Mutating a nanobody against tRNA 2-thiouridine synthesizing protein B

The target is tRNA 2-thiouridine synthesizing protein B from Thiopseudomonas alkaliphila: MNQNLPATLHVVATSPYSQQELALCLMAYAATDQLLLVGDAVYGLVQLSGVLSQIAHAGQLYALEEDLQARNIHLPAGVKAINYVGFVELSIQAQRVCTW

The starting nanobody, numbered sequentially along its chain, was: QVQLAESGGGLVQAGGSLRLSCAASGRNTNLDGAGWFRQAPGKERDFVAGILRSGGSAYYADSVKGRFTITRDNYKNTLYLQMDSLKPEDTAVYYCKGLRLIGGGYEIYEVWGQGTLVTVSS

This is the structural model for those sequences.
Amino acid sequence: MNQNLPATLHVVATSPYSQQELALCLMAYAATDQLLLVGDAVYGLVQLSGVLSQIAHAGQLYALEEDLQARNIHLPAGVKAINYVGFVELSIQAQRVCTW
Amino acid sequence: QVQLAESGGGLVQAGGSLRLSCAASGRNTNLDGAGWFRQAPGKERDFVAGILRSGGSAYYADSVKGRFTITRDNYKNTLYLQMDSLKPEDTAVYYCKGLRLIGGGYEIYEVWGQGTLVTVSS
């Protein structure tokens, strides 16, 4: 496994309640990846469960803090809130970025 | 779209220094972030250093911290990597990586250079 360098940063922007992008991303998700939820995808954090909970427990799940605040979503334990600076930092360090 | 070209690689003795350059050209050369990766033969590409457009914040892999310095010249649209106290394990092809935020801020456009070889002899 890559030590501290993520292989793929996945970015999902659509609600899991109306679109399939998050589900498809999770099917493709590898243990060395990271996941960033932006826009309406942050609604996936309202009831954190399943694979998302496992990714959060591994310290690999991020959410854009501006999008959480705009939607009044509380940050669950294990999930990391970042701003746009953090988004660019994660993207630089990743071997690749995949936007769903 | 933007293209990246690395230069400055070569052969250097252990303990020596090199300065790598990465020139951005073409359209949309205004990168939100940029960085360096390296790939030794038979290994995965490893992160070396990164720098943000705003504020000039720089960050480094542990293996190069204190020896390498990343900087950016906005007038020349050029990213630099100053490599000091070079070791044989620094031998690799060094790649420049650039990023632009697009799609209303939710999409990353990434671009890579073609690489420049650095060989550090003992």

All structures and effects on binding below were computed, not measured, and reflect how a structure prediction model judged the interface.

Each step mutated the template, the best design up to that point. The first made Gly35Val in CDR1, where the glycine only grazed target Ile92. The modelled interface deteriorated, and the starting design remained the template. The variant could not be placed with confidence, perhaps because this position lacked room for a branched side chain.

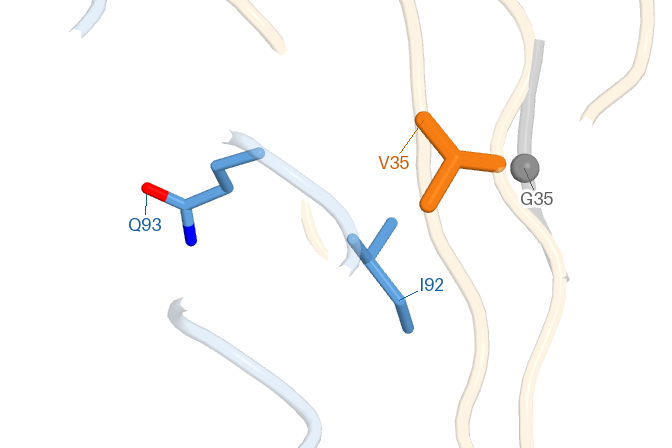
Gly35Val near target Ile92 and Gln93, with the variant laid onto the earlier pose, the old side chain gray, the new one orange and target residues blue. Throughout, dashed lines are the polar contacts of just the one model drawn; only those that persist from model to model count as bonds in the text.

Step 2 made Tyr59Phe in CDR2, where the tyrosine rested against target Glu89. The predicted effect was strongly positive, and the variant became the template. Phenylalanine kept Glu89 and added Ile92 and Gln93 on the same target helix, while binder Lys97 also settled against Ile92. Without its hydroxyl, the ring may have fitted this partly hydrophobic surface more closely, at least in this background.

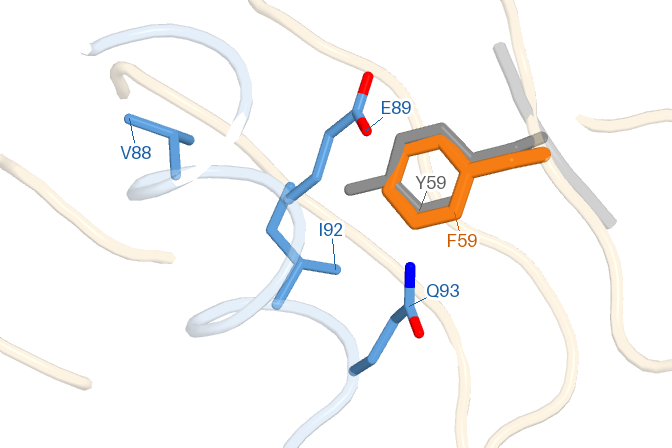
Tyr59Phe with target Val88, Glu89, Ile92 and Gln93.

In CDR3, binder Ile108 touched target Phe87, Ser91 and Val97, and step 3 shortened it with Ile108Val. The variant scored above the template and replaced it. Valine gave up Ser91 but held the two hydrophobic partners, and binder Tyr106 gained packing against target Asp67. A smaller side chain plausibly let the loop sit more comfortably.

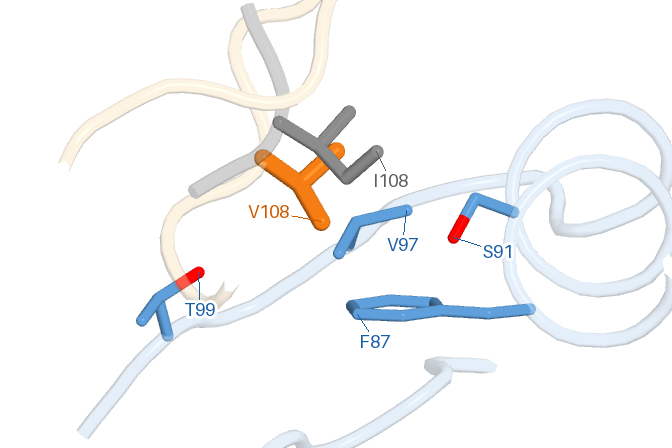
Ile108Val with target Phe87, Ser91, Val97 and Thr99.

Step 4 tried Gly56Thr, at a CDR2 position with no lasting target contact. The prediction was essentially unchanged, so the template stayed. Threonine did not engage the target either, and a contact gained between binder Glu110 and target Arg96 brought no clear benefit.

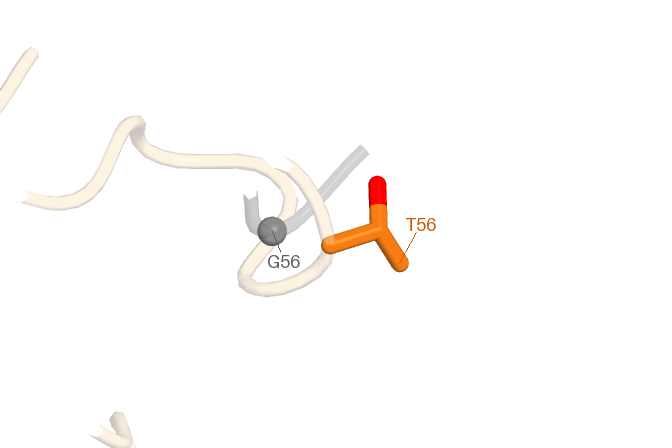
Gly56Thr, with no target residue close enough to draw.

Step 5 combined Asp32Glu in CDR1 with Leu99Tyr in CDR3. The aspartate lay against target Val88, and the leucine against Val88, Ser91 and Ile92. By the model, the double mutant was far less likely to bind, and it was discarded. No reliable pose emerged. Both side chains grew and could have crowded the target helix, but this step could not separate their effects.

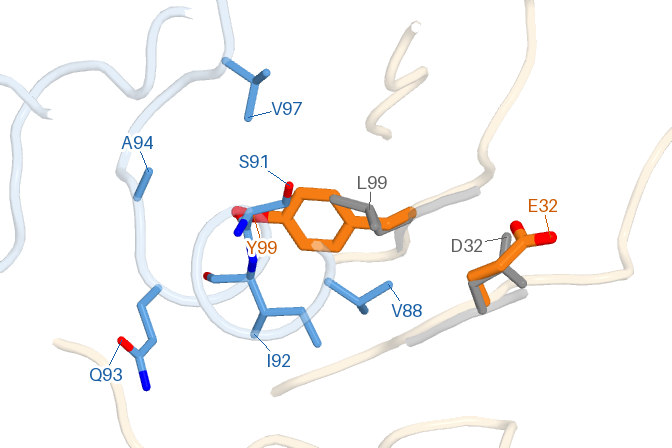
Leu99Tyr and Asp32Glu with target Val88, Ser91, Ile92, Gln93, Ala94 and Val97.

Binder Lys97, in CDR3, hydrogen-bonded to the backbone of target Ser91, Ile92 and Ala94 and also leaned on Ile92. Step 6 made Lys97Thr. The variant scored far below the template and was dropped. The nanobody took a different pose, with threonine against target Met27. Backbone carbonyls at the end of a helix are good partners for lysine's positively charged tip, and threonine probably could not reach them.

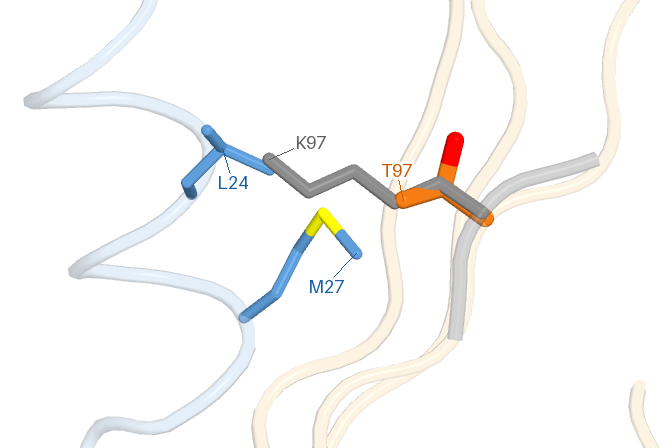
Lys97Thr with target Leu24 and Met27, the old binder laid onto the new pose.

Step 7 replaced the same backbone-bonding lysine through Lys97Ile. The predicted effect was strongly negative, and lysine was kept. Again the pose changed and the new residue met target Met27. Isoleucine offers hydrophobic surface but no side-chain hydrogen-bond donor, which suggested that packing could not stand in for those bonds.

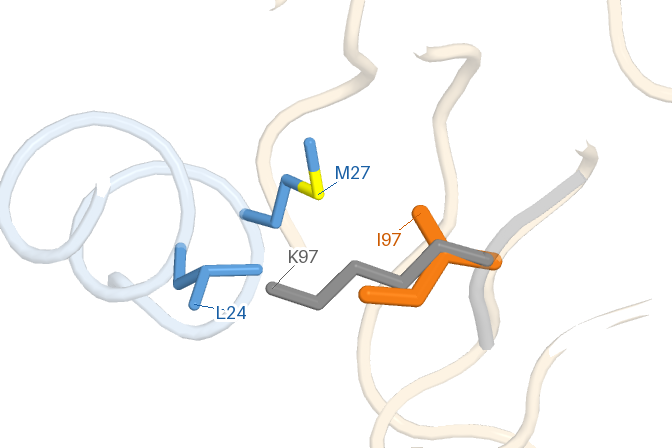
Lys97Ile with target Leu24 and Met27, the old binder laid onto the new pose.

Step 8 paired Gly33Trp in CDR1 with Leu101Met in CDR3. The glycine brushed target Val88 and Ile92, while the leucine covered Tyr84, Phe87 and Val88. This variant was expected to be a much weaker binder and was set aside. The model found no convincing arrangement for it. Tryptophan in a glycine's space was the more obvious suspect, although the methionine may also have contributed.

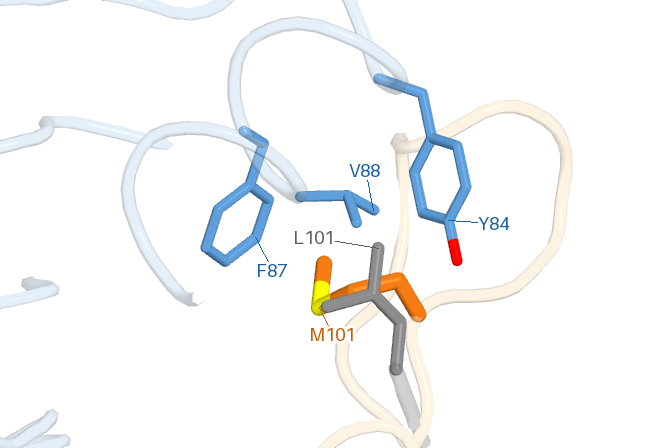
Leu101Met with target Tyr84, Phe87 and Val88.

Step 9 made two CDR3 mutations, Leu99Ile and Glu107Tyr. The leucine contacted target Val88, Ser91 and Ile92, and the glutamate only skimmed target Thr99. The modelled interface improved, and both were carried into the new template. Isoleucine kept Val88 and Ser91 but lost Ile92, tyrosine lay against Thr99, and binder Leu52 picked up target Val85. The ring may have covered the target strand better than a charged side chain did, but neither mutation could be credited alone.

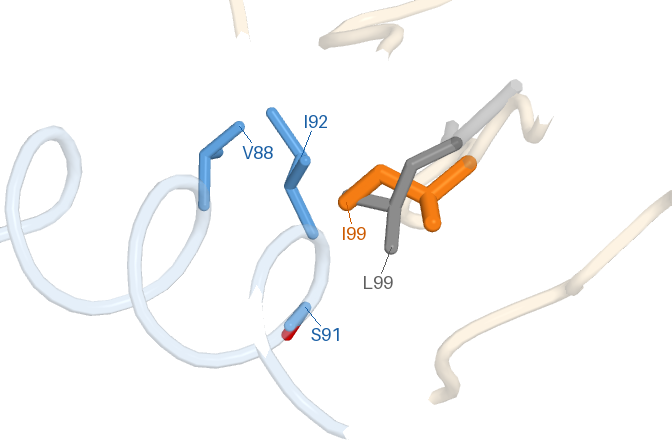
Leu99Ile with target Val88, Ser91 and Ile92.

Step 10 repeated Gly56Thr on the updated template, where the glycine still had no steady partner. The variant scored about level and was not adopted. Threonine again made no lasting contact, consistent with a position outside the interface.

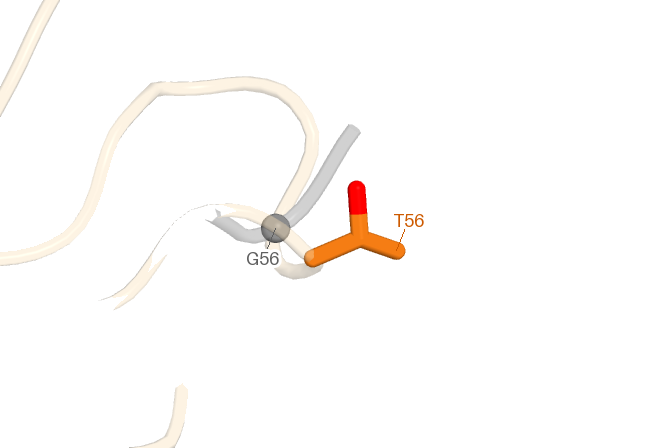
Gly56Thr, again with no target residue within drawing range.

Binder Val108 now sat against target Phe87 and Val97, and its backbone hydrogen-bonded to target Thr99. Step 11 made Val108Trp. The modelled interface deteriorated sharply, so valine stayed. No dependable pose was found. Since valine had also outscored isoleucine, the likely reading was a tight hydrophobic site, where a large ring would push the loop off the target strand.

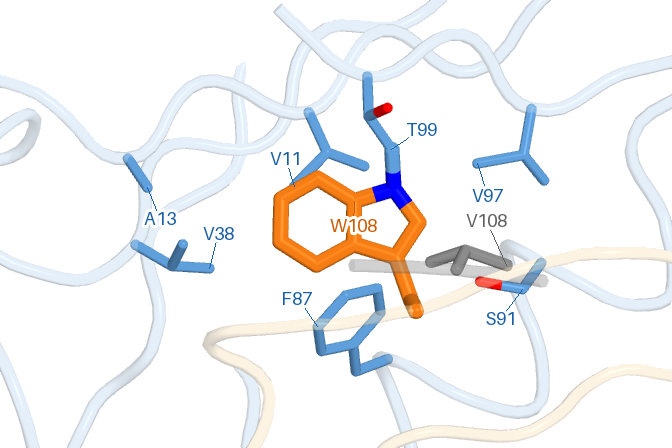
Val108Trp with target Val11, Ala13, Val38, Phe87, Ser91, Val97 and Thr99.

Step 12 tried Lys97Leu, at the lysine bonded to the backbone of target Ser91, Ile92 and Ala94. The model rated binding much less likely, and the template held. The pose shifted, leucine met target Met27, and framework Phe37 of the binder lost target Gln93. Like isoleucine, leucine had no way to supply the lysine's hydrogen bonds.

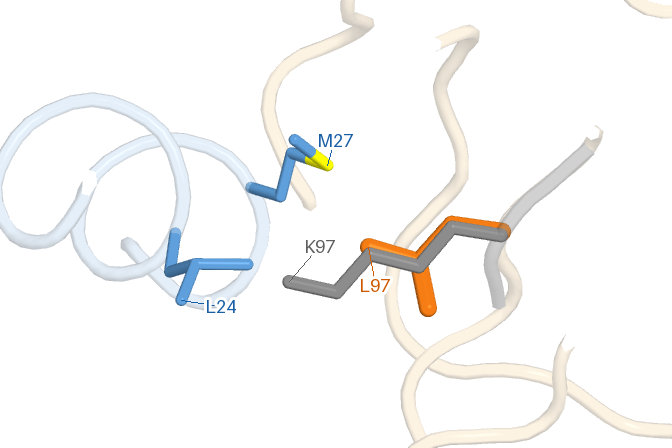
Lys97Leu with target Leu24 and Met27, the old binder laid onto the new pose.

Step 13 reversed the charge of that same backbone-contacting residue with Lys97Glu. The variant fell far below the template and was rejected. The pose moved, glutamate found no steady partner, and binder Leu52 lost target Val85. A carboxylate cannot donate hydrogen bonds and would be repelled by carbonyl oxygens. All four replacements thus pointed to a need for a long, positively charged donor.

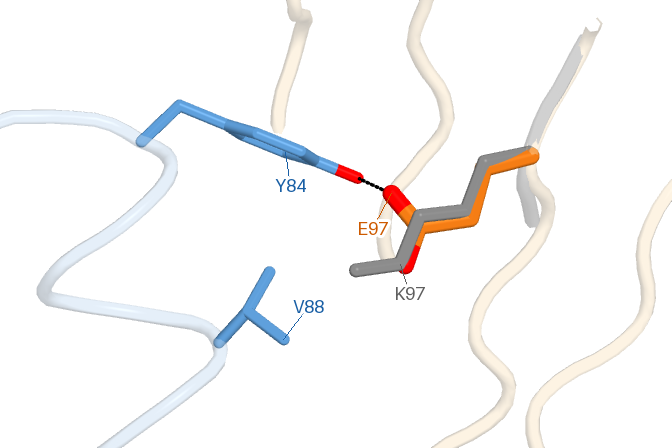
Lys97Glu with target Tyr84 and Val88, the old binder laid onto the new pose.

Step 14 made Ala34Trp in CDR1, where alanine made only marginal contact with target Ile92. The predicted effect was neutral, and alanine was retained. Tryptophan also just grazed Ile92, and binder Glu110 lost its contact with target Val97. The side chain probably pointed away from the interface, which would explain why so much bulk was tolerated.

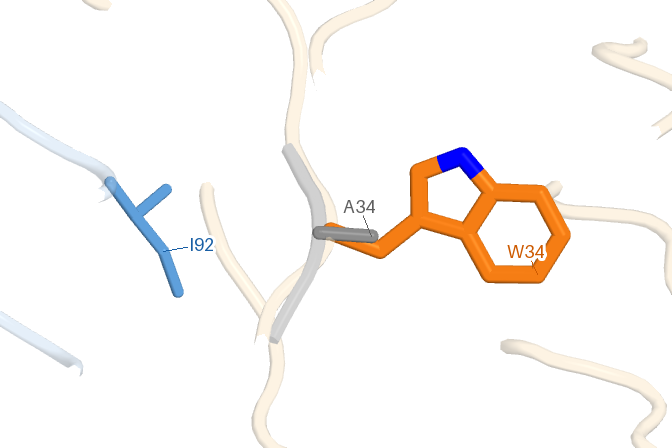
Ala34Trp beside target Ile92.

Binder Phe59 touched target Glu89, Ile92 and Gln93, and step 15 restored the original residue with Phe59Tyr. The score hardly moved, and phenylalanine stayed. Tyrosine kept Glu89 and Gln93 but not Ile92. The contacts did not explain why a swap that mattered so much in step 2 mattered so little here. Possibly the intervening CDR3 mutations had steadied the pose enough for either ring.

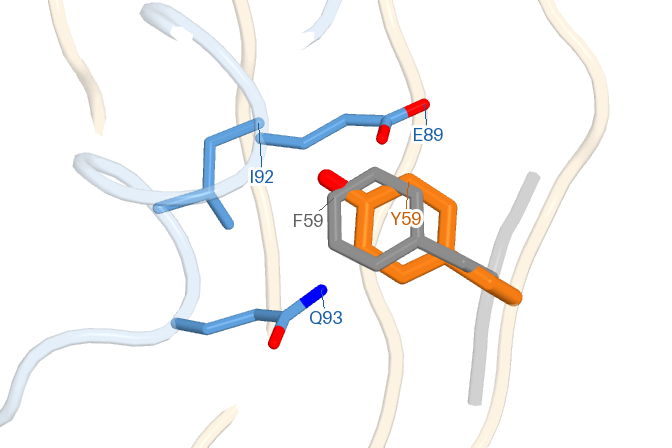
Phe59Tyr with target Glu89, Ile92 and Gln93.

Step 16 made Leu52Ile in CDR2, where leucine lay over target Val85 and Val88. The variant was expected to bind about as well as the template, which was kept. Isoleucine held both valines and added Glu89, and binder Asp32 gained a hydrogen bond to target Tyr84. Either isomer seemed to suit this hydrophobic patch, and the extra contacts gave no clear advantage.

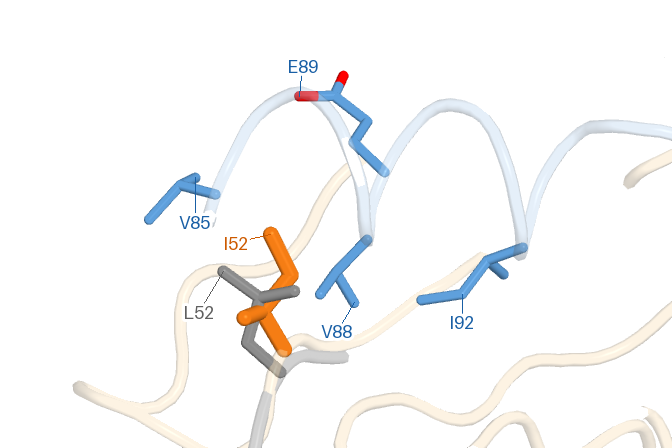
Leu52Ile with target Val85, Val88, Glu89 and Ile92.

Step 17 joined Gly33Ile in CDR1 to Ile51Ser in CDR2. The glycine lightly touched target Val88 and Ile92, and the isoleucine brushed Ile92. The predicted effect was severely negative, and neither was kept. The model could not settle on a pose. As in step 8, a larger residue at binder position 33 may have collided with the helix, though losing Ile51 could also have loosened the nanobody's own packing.

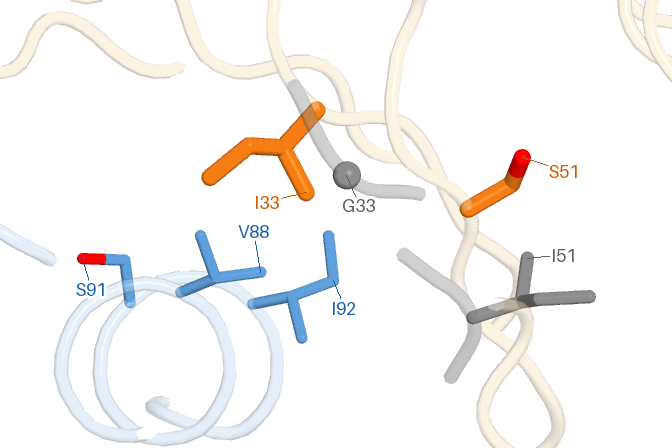
Gly33Ile and Ile51Ser with target Val88, Ser91 and Ile92.

Step 18 made Ile99Tyr, replacing a binder residue that rested on target Val88 and Ser91. A far weaker binder was predicted, so isoleucine remained. No trustworthy pose was obtained. The site apparently had room for leucine or isoleucine but not for this ring, and tyrosine alone could therefore have accounted for the result of step 5.

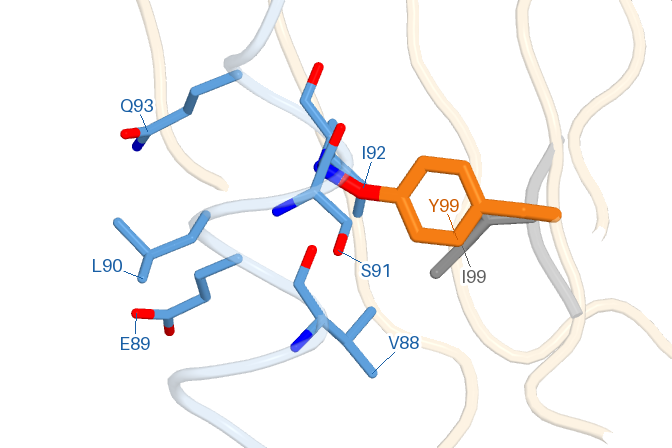
Ile99Tyr with target Val88, Glu89, Leu90, Ser91, Ile92 and Gln93.

Step 19 tried Gly50Phe in CDR2, where glycine scarcely met target Ile92. The modelled interface deteriorated greatly, and the template stood. The new ring contacted target Glu89, Ile92 and Gln93, but binder Phe59 lost Glu89 and Ile92, and binder Leu52 lost Val85. It seemed to compete for a surface that was already covered, displacing its neighbours.

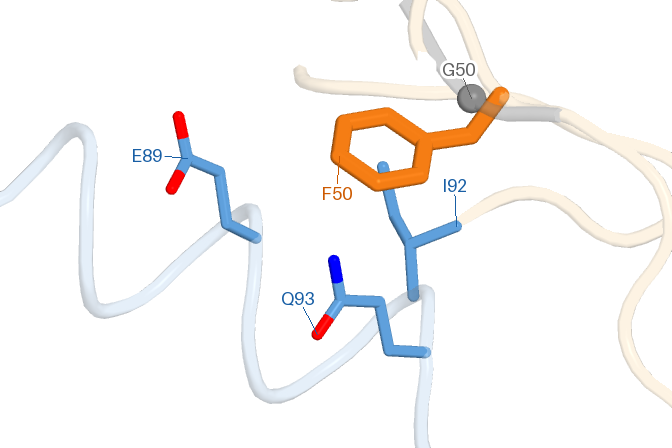
Gly50Phe with target Glu89, Ile92 and Gln93.

The best design overall was the template from step 9, carrying Tyr59Phe, Leu99Ile, Glu107Tyr and Ile108Val. It scored far above the starting nanobody, and its interface was predicted with confidence.

Its sequence was: QVQLAESGGGLVQAGGSLRLSCAASGRNTNLDGAGWFRQAPGKERDFVAGILRSGGSAFYADSVKGRFTITRDNYKNTLYLQMDSLKPEDTAVYYCKGIRLIGGGYYVYEVWGQGTLVTVSS

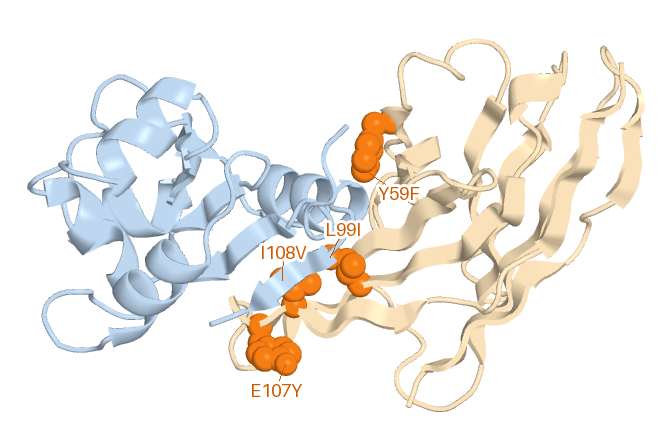
The whole final complex, with the target pale blue, the binder pale orange and the side chains that differ from the start as orange spheres.

The predictions favored a binder that covered the target helix from Tyr84 to Gln93 with closely fitting hydrophobic side chains. On the binder, that meant leucine or isoleucine at 52 and 99, Leu101 over target Tyr84 and Phe87, and an aromatic ring at 59, with phenylalanine the safer choice. The clearest preference was for binder Lys97, bonding to the backbone at the helix end. Nearby, the unmutated framework residues Phe37, Arg45 and Phe47 contacted the target stretch from Ile92 to Gln95.

Along the neighbouring target strand, the model favored a small hydrophobic residue, valine, at binder position 108. Binder Tyr107 lay against target Thr99, though its benefit was never isolated, and Tyr106 hydrogen-bonded to target Asp67.

The predictions argued against replacing binder Lys97, placing large rings at 99 or 108, and enlarging Gly35 or Gly50. The same caution probably applied to Gly33, which was only changed alongside other mutations. The changes tried at binder positions 34 and 56 made little difference. Overall, the model favored side chains sized to the available space over ones that simply added bulk or contacts.